Note on nanobody design against the aromatic and polar surface of a cold-shock domain

The chemical problem here is a mixed surface. The target is a cold-shock DNA-binding domain protein from the Terrabacteria group, a member of a family that typically binds single-stranded nucleic acid through exposed aromatic side chains. A binder for such a site has to cover greasy rings and also offer hydrogen-bond partners to the polar groups among them. The binder is a nanobody of 122 residues. All structures and binding changes described below come from a computational model judging predicted interfaces; none is measured.

Target sequence: MGRQNGTIKWYNFNKGYGFITREDETEIFVSYRSIEGNGYADLREGQKVSFDVETGQKGLEAVRVRVLD
Starting nanobody sequence: QVQLQESGGGLVQAGGSLRLSCAASGTIKNASFMGWYRQAPGKERELVAGILRDGETNYADSVKGRFTISRDNAKNTVYLQMNSLKPEDTAVYYCAVIFQRSDTGFRIYTYWGQGTQVTVSS

Backbone model:
Amino acid sequence: MGRQNGTIKWYNFNKGYGFITREDETEIFVSYRSIEGNGYADLREGQKVSFDVETGQKGLEAVRVRVLD
Amino acid sequence: QVQLQESGGGLVQAGGSLRLSCAASGTIKNASFMGWYRQAPGKERELVAGILRDGETNYADSVKGRFTISRDNAKNTVYLQMNSLKPEDTAVYYCAVIFQRSDTGFRIYTYWGQGTQVTVSS
Repeated sequence: MGRQNGTIKWYNFNKGYGFITREDETEIFVSYRSIEGNGYADLREGQKVSFDVETGQKGLEAVRVRVLD
Repeated sequence: QVQLQESGGGLVQAGGSLRLSCAASGTIKNASFMGWYRQAPGKERELVAGILRDGETNYADSVKGRFTISRDNAKNTVYLQMNSLKPEDTAVYYCAVIFQRSDTGFRIYTYWGQGTQVTVSS
């Protein structure tokens, strides 16, 4: 329950999505619209993030994603 | 090199409309993402609307049905048509443009506009 931490594994800026590798090494889908603030425009390779998990139409997805240092 | 020039902000009464424009200068084409963010006093910057290379659009829930994003590739410009404006829409609006140099990964260039003030009076 609660927030999780992870690392952006890769991201497709042309299609507006990517995946986060969670601390348990599983992956979770993320859409650019779920990244809070200006974090989508500031994403970097290996970017650490925090997020909540919800069930979307295509399965689990990360929501309320915030970029960490 | 890409430079962004925003225009179209101003003061408007609640219920009114404004059209924001963001023209990208330079030779770079086929932006991966063009979008509008806004920041109200005391709040974090938030995504208002985005449009991907293939034309797919996404909107913040608070503006769905009222705002429309579009792009004109011939003019290298992104627009935000804002209808039925509310005082809660008062903010500085920024355009953002992302170019991805490869099909995937973080070989990208990101450009931000300087912002244009939108003020909606009650």

Numbering is sequential along each chain. In the starting model, binder S32 and F33 (CDR1) meet target F13, N14, Y32 and Y40. L52, R53 and N58 (CDR2) reach target G16, N14, Y32 and R33, among others. I98, Q100, F106, I108 and T110 (CDR3) cover target F13, Y40, A41 and neighbors. This design is the first parent.

1. The variant F33T, G105Y underperforms the parent in silico by a wide margin, and the parent stands. F33, in CDR1, rests against target Y32 and Y40, while G105, in CDR3, has no steady target contact. The model gives no reliable placement for either new side chain. Threonine is smaller and not aromatic, so poorer cover of the two tyrosines is a likely factor, but the pair of edits cannot be separated.

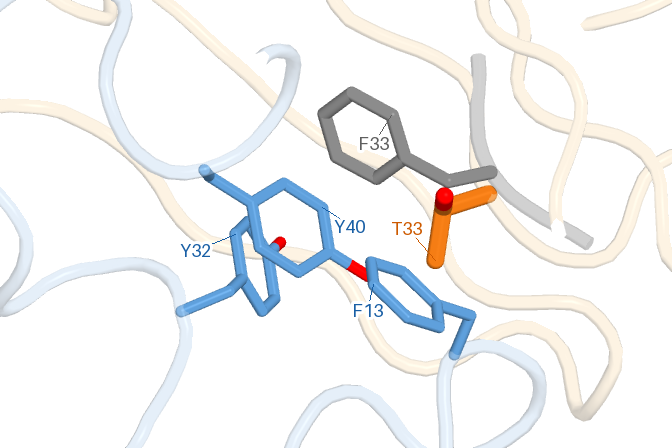
Close-up of F33T laid onto the earlier design's pose, with the old side chain gray, the new one orange and target residues F13, Y32 and Y40 blue. Here and below, any dashes link polar atoms that lie close in one sampled model; the discussion ignores those that don't recur across predictions.

2. With S32R, F33L, computed binding goes down sharply; the parent is kept. S32 touches target F13 and N14 and hydrogen-bonds to N14, and its neighbor F33 covers target Y32 and Y40. Neither replacement has a dependable modelled contact. The edits exchange a small polar group for a bulky cation and an aromatic ring for an aliphatic chain, and either change could plausibly contribute.

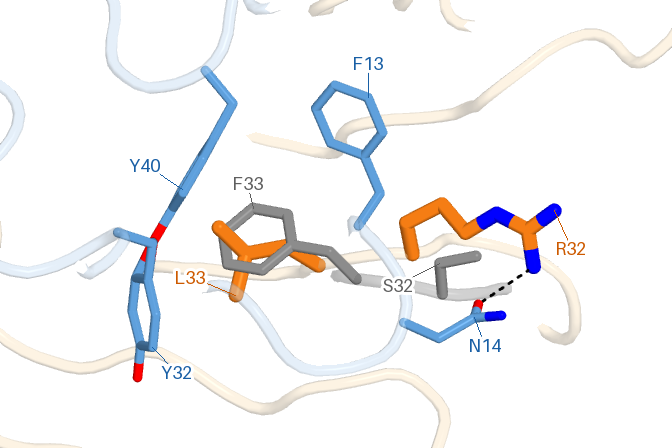
Close-up of S32R and F33L with target residues F13, N14, Y32 and Y40.

3. N58Q, G105F brings a predicted loss, plain rather than large, and the parent does not change. N58, in CDR2, lies against target Y32 and R33; G105 again starts without a steady contact. No interface of the variant can be trusted in detail. Glutamine keeps the amide of asparagine on a longer chain, and phenylalanine adds a large ring where there was none, but the contacts do not show which edit is costly.

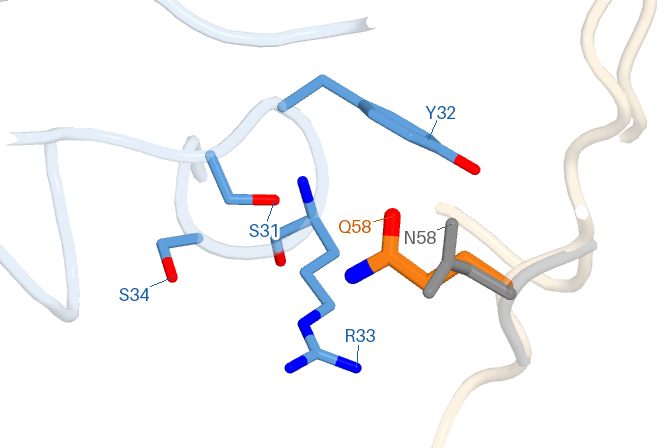
Close-up of N58Q laid onto the earlier design's pose, with target residues S31, Y32, R33 and S34.

4. The variant I98V, I108L underperforms the parent in silico, again by a plain margin, so neither edit is carried forward. Both positions are in CDR3: I98 sits against target F13, Y40 and A41, and I108 against F13. The new contacts are not resolved with confidence. Since both replacements remain aliphatic, polarity cannot account for the loss, and the contacts offer no other explanation.

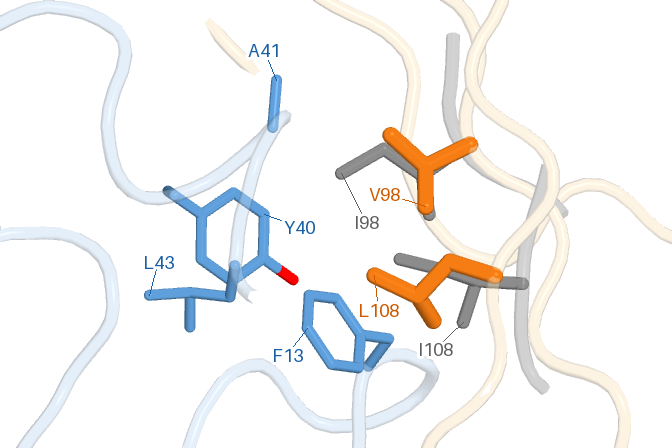
Close-up of I98V and I108L with target residues F13, Y40, A41 and L43.

5. F33W, R53K, E56L outperforms the parent in silico by a wide margin, and all three edits enter the new parent. W33 still covers target Y32 and Y40 and adds a hydrogen bond to Y32. K53 keeps the bond to N14 that R53 made. L56, replacing a glutamate with no steady contact, now lies against Y32 and R33. The backbones of R45 and L47 gain hydrogen bonds to N38, and that of G50 gains one to Y32. In exchange, the E44 salt bridge with target R66 disappears, as do the contacts of L47 with Y32 and L52 with K15. More aromatic and nonpolar cover is a reasonable inference for the gain, though the edits cannot be credited singly.

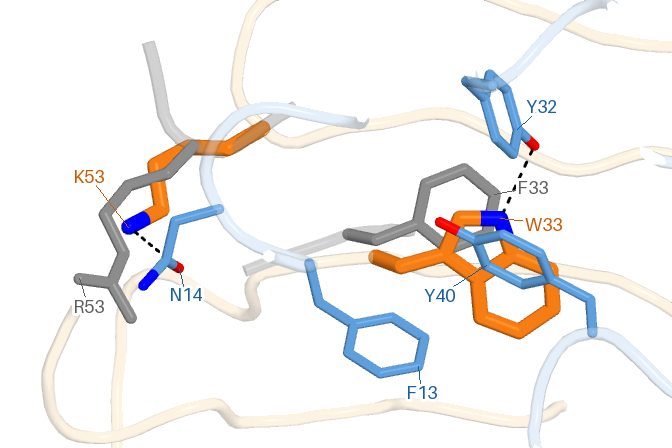
Close-up of F33W and R53K with target residues F13, N14, Y32 and Y40.

6. I98V, tried alone on this parent, gives a clear predicted gain and becomes part of the next parent. V98 keeps its contact with target F13 and A41 but gives up Y40. Around it, W33 gains contact with A41, and the Y37 side chain hydrogen-bonds to the backbone of G37 and A41. Two bonds vanish: from the R45 backbone to N38, and from the N58 side chain to the backbone of I35. The smaller valine may leave room for this rearrangement.

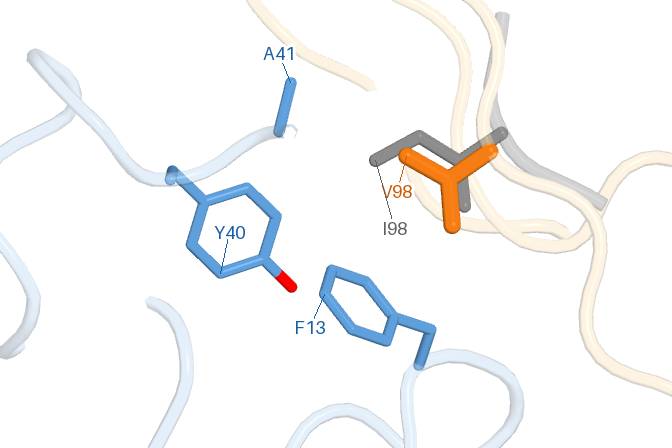
Close-up of I98V with target residues F13, Y40 and A41.

7. For S32G, L52V, L56F, computed binding goes down by a large amount, and the parent remains. S32 contacts target F13 and hydrogen-bonds to N14, L52 covers G16 and Y32, and L56 covers Y32 and R33. None of the replacements has a reliable modelled contact. Glycine has no side chain with which to keep the serine's bond, and valine is smaller than leucine; these are possible costs, but the three edits are not separated.

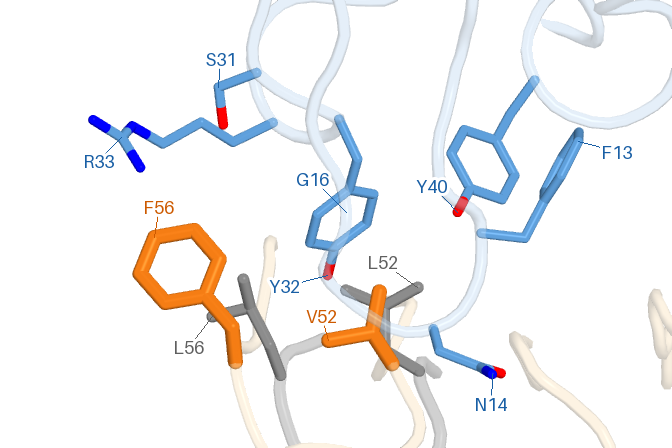
Close-up of L52V and L56F with target residues F13, N14, G16, S31, Y32, R33 and Y40.

8. K29Y, I108V outperforms the parent in silico by a clear margin, and both edits are carried forward. Y29, in CDR1, has no steady target contact, just like the lysine before it. V108 preserves what I108 did, contacting target F13 and R44 and hydrogen-bonding to R44 through its backbone. Elsewhere, D103 gains a hydrogen bond to N12. That bond may help, but the contacts do not tell which edit is responsible.

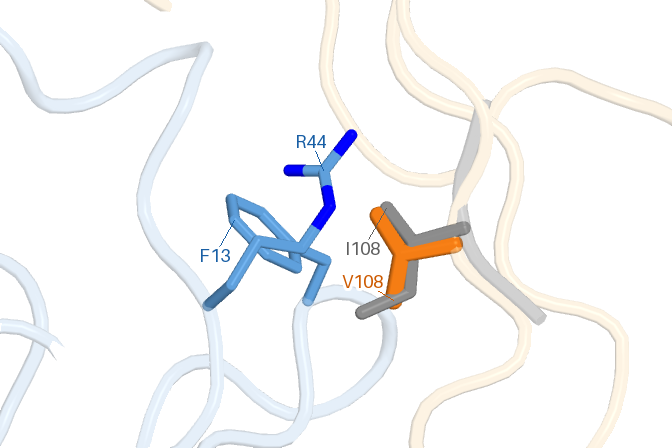
Close-up of I108V with target residues F13 and R44.

9. S32T, L52V, Y109H underperforms the parent in silico by a wide margin; nothing is carried forward. S32 and L52 hold the roles already described, at target F13 and N14 and at G16 and Y32, whereas Y109 has only marginal contact with R44. The variant's interface is unreliable. Threonine retains a hydroxyl, so loss of that group cannot be the explanation here. The shorter L52V side chain is one suspect among three edits.

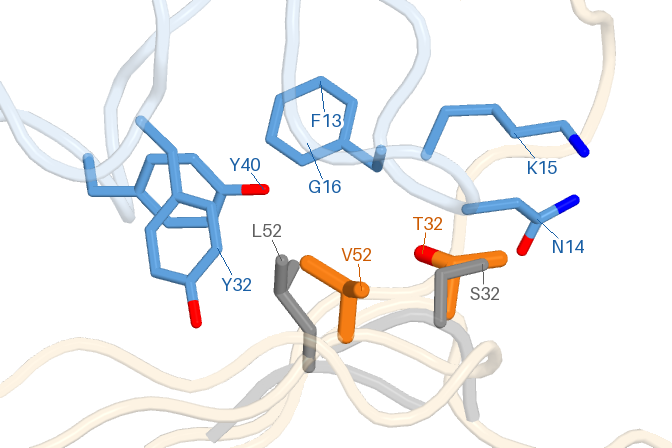
Close-up of L52V and S32T with target residues F13, N14, K15, G16, Y32 and Y40.

10. The single edit W33R produces a large predicted loss, and the parent keeps its tryptophan. W33 hydrogen-bonds to target Y32 and lies against Y32, Y40 and A41. Arginine finds no dependable position in the model. Placing a charged, non-aromatic chain in this largely nonpolar setting is the likely problem.

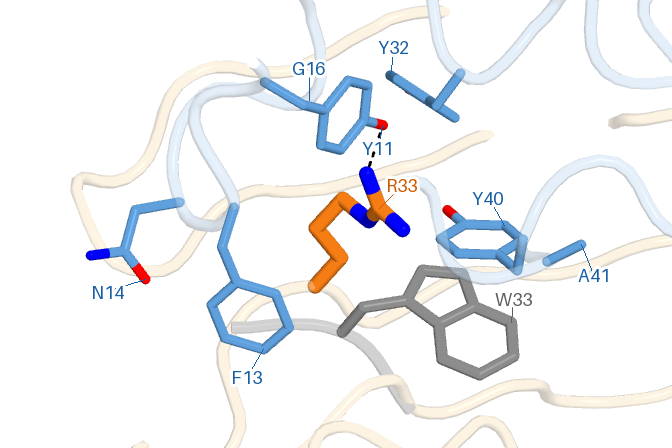
Close-up of W33R with target residues Y11, F13, N14, G16, Y32, Y40 and A41.

11. In S32P, F106W, Y109V, computed binding goes down strongly, leaving the parent as it was. S32 is the residue bonded to target N14; F106 and Y109 have only slight contact with E45 and R44. The new side chains are not placed reliably. Proline lacks the serine's hydroxyl, which may matter, but the edits at 106 and 109 came with it and their share is unknown.

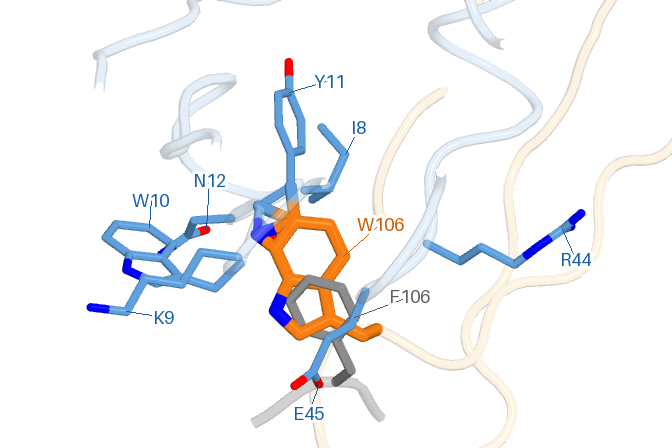
Close-up of F106W with target residues I8, K9, W10, Y11, N12, R44 and E45.

12. W33V, another single edit, underperforms the parent in silico by a wide margin and is not kept. Valine would have to replace the tryptophan's contacts with target Y32, Y40 and A41 and its hydrogen bond to Y32, yet the model shows no dependable substitute. Valine is nonpolar but small and not aromatic, which suggests that greasiness alone is insufficient at this position.

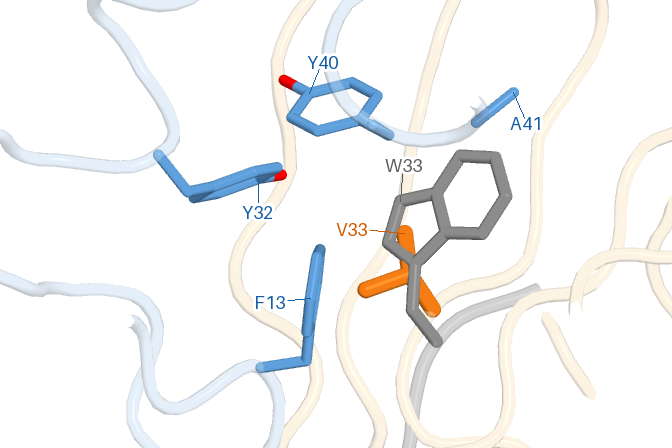
Close-up of W33V with target residues F13, Y32, Y40 and A41.

13. G50S, T110L carries a large predicted loss, and the parent persists. The G50 backbone hydrogen-bonds to target Y32. The T110 side chain bonds to the backbone of A41 and to R44 while also touching A41. No trustworthy contacts emerge for the variant. Leucine cannot make the threonine's side-chain hydrogen bonds, a plausible cost, although G50S may contribute too.

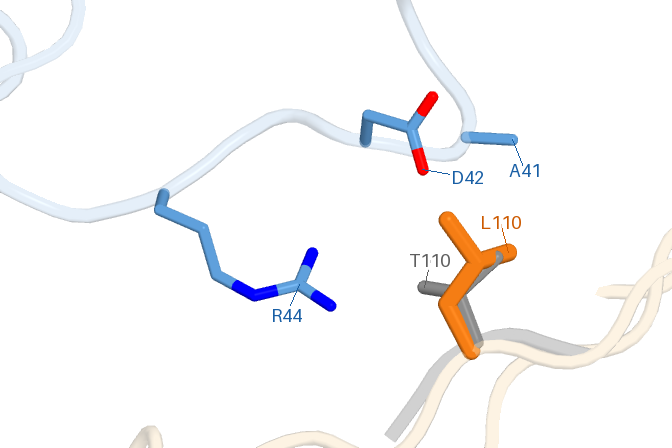
Close-up of T110L laid onto the earlier design's pose, with target residues A41, D42 and R44.

14. The variant S32W, G50I, A96F sends computed binding down by a large amount, so the parent is retained. This time the contacts can be followed. W32 still touches target F13 and N14 but loses the bond to N14; I50 and F96 both lie against Y40, and the G50 backbone bond to Y32 is gone. The whole pose shifts, and W33 leaves Y32 and A41 for Y11 and F13. Added bulk at three positions probably drives the shift, with no way to divide the blame.

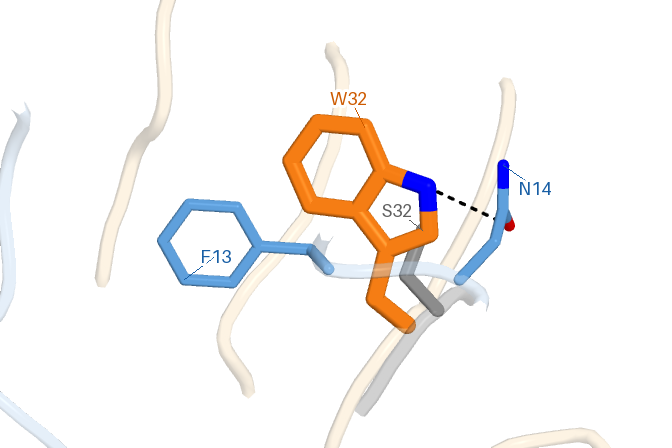
Close-up of S32W with target residues F13 and N14.

15. G50R, I51D, V98I underperforms the parent in silico by a wide margin, and none of it is adopted. The backbones of G50 and I51 both hydrogen-bond to target Y32, and V98 covers F13 and A41. The variant has no reliable interface to compare. Two new charges near target tyrosines are a plausible burden, but V98I also reverses an earlier edit, so the cause stays open.

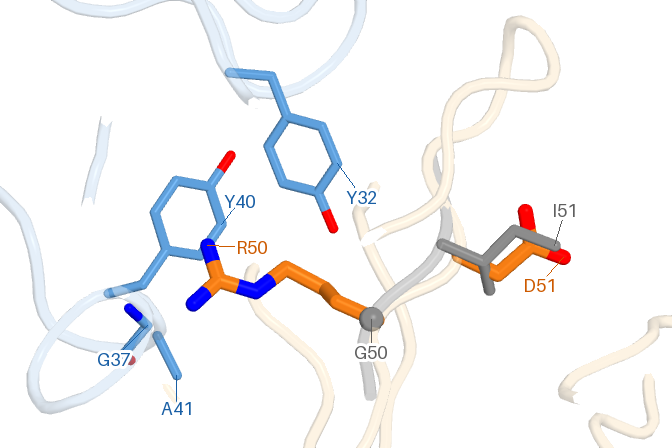
Close-up of G50R and I51D laid onto the earlier design's pose, with target residues Y32, G37, Y40 and A41.

16. G50W, Q100M, D103S results in a large predicted loss; the parent holds. W50 contacts target Y32 but no longer bonds to it. M100 still touches N12 and F13, yet the bonds of Q100 to the F13 backbone and, through its own backbone, to N14 are lost. S103 bonds to N12 only through its backbone. W33 gives up Y32 for F13, despite a new salt bridge from R45 to D42. Methionine's inability to replace the glutamine's side-chain bond is one likely cost among several.

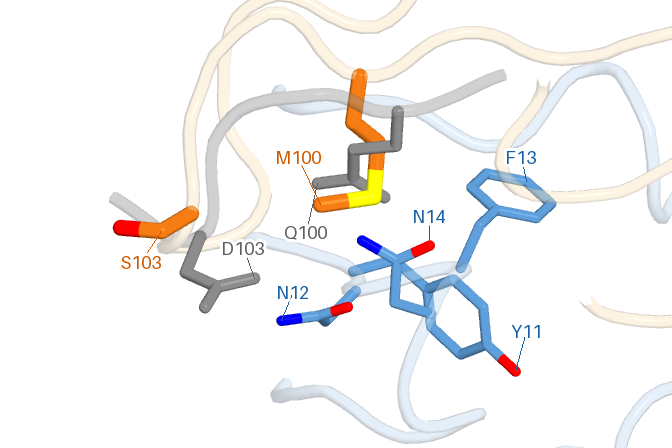
Close-up of Q100M and D103S with target residues Y11, N12, F13 and N14.

17. K53R leaves computed binding essentially level, and the parent keeps its lysine. Both side chains hydrogen-bond to target N14. They are also both long and positively charged, which fits the absence of a meaningful change.

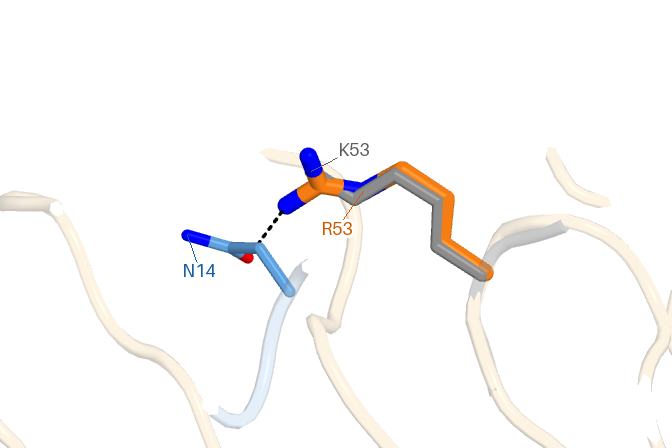
Close-up of K53R with target residue N14.

The best design overall is therefore the parent from variant 8, which differs from the start by K29Y, F33W, R53K, E56L, I98V and I108V. It outperforms the start in silico by a wide margin.

Final nanobody sequence: QVQLQESGGGLVQAGGSLRLSCAASGTIYNASWMGWYRQAPGKERELVAGILKDGLTNYADSVKGRFTISRDNAKNTVYLQMNSLKPEDTAVYYCAVVFQRSDTGFRVYTYWGQGTQVTVSS

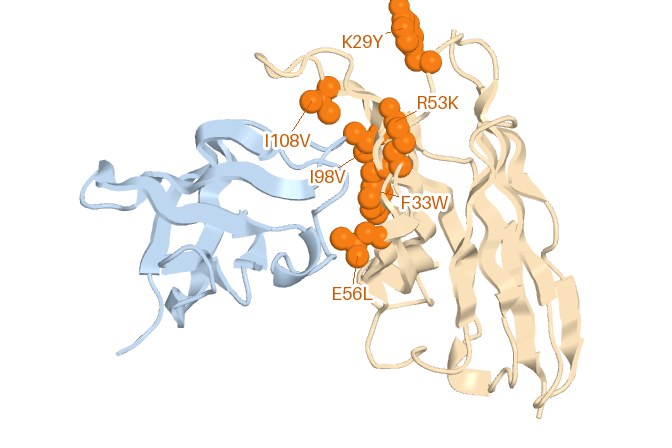
The whole final complex, with the target pale blue, the binder pale orange and the side chains that differ from the start shown as orange spheres.

What this target wants, as far as the predictions favor anything, is a large aromatic residue at binder position 33, set against target Y32, Y40 and A41. Tryptophan is the favored choice; arginine and valine each fail alone in the model, and threonine and leucine fare poorly in company. Beside it, S32 suits target F13 and N14. Arginine, glycine, threonine, proline and tungsten-sized bulk such as tryptophan all accompany large predicted losses there, though never as single edits.

In CDR2, the predictions favor keeping glycine at 50, since every replacement tried sits in a losing combination, and leucine at 52, where valine twice does. Leucine at 56 offers nonpolar cover for Y32 and R33, and a long cation at 53, lysine or arginine alike, serves N14.

In CDR3, valine at 98 is favored over isoleucine by a single edit. At 108, isoleucine and valine both keep the contact with F13 and R44; leucine appears only in a losing pair, on an earlier parent. Polar side chains at 100, 103 and 110 answer N12, the backbone of F13 and A41, and R44, so replacing them with greasy ones looks unwise, if not proven separately. The main things to avoid are charge or lost aromaticity at 33, added bulk around 32 and 50, and the loss of hydrogen-bonding side chains along CDR3.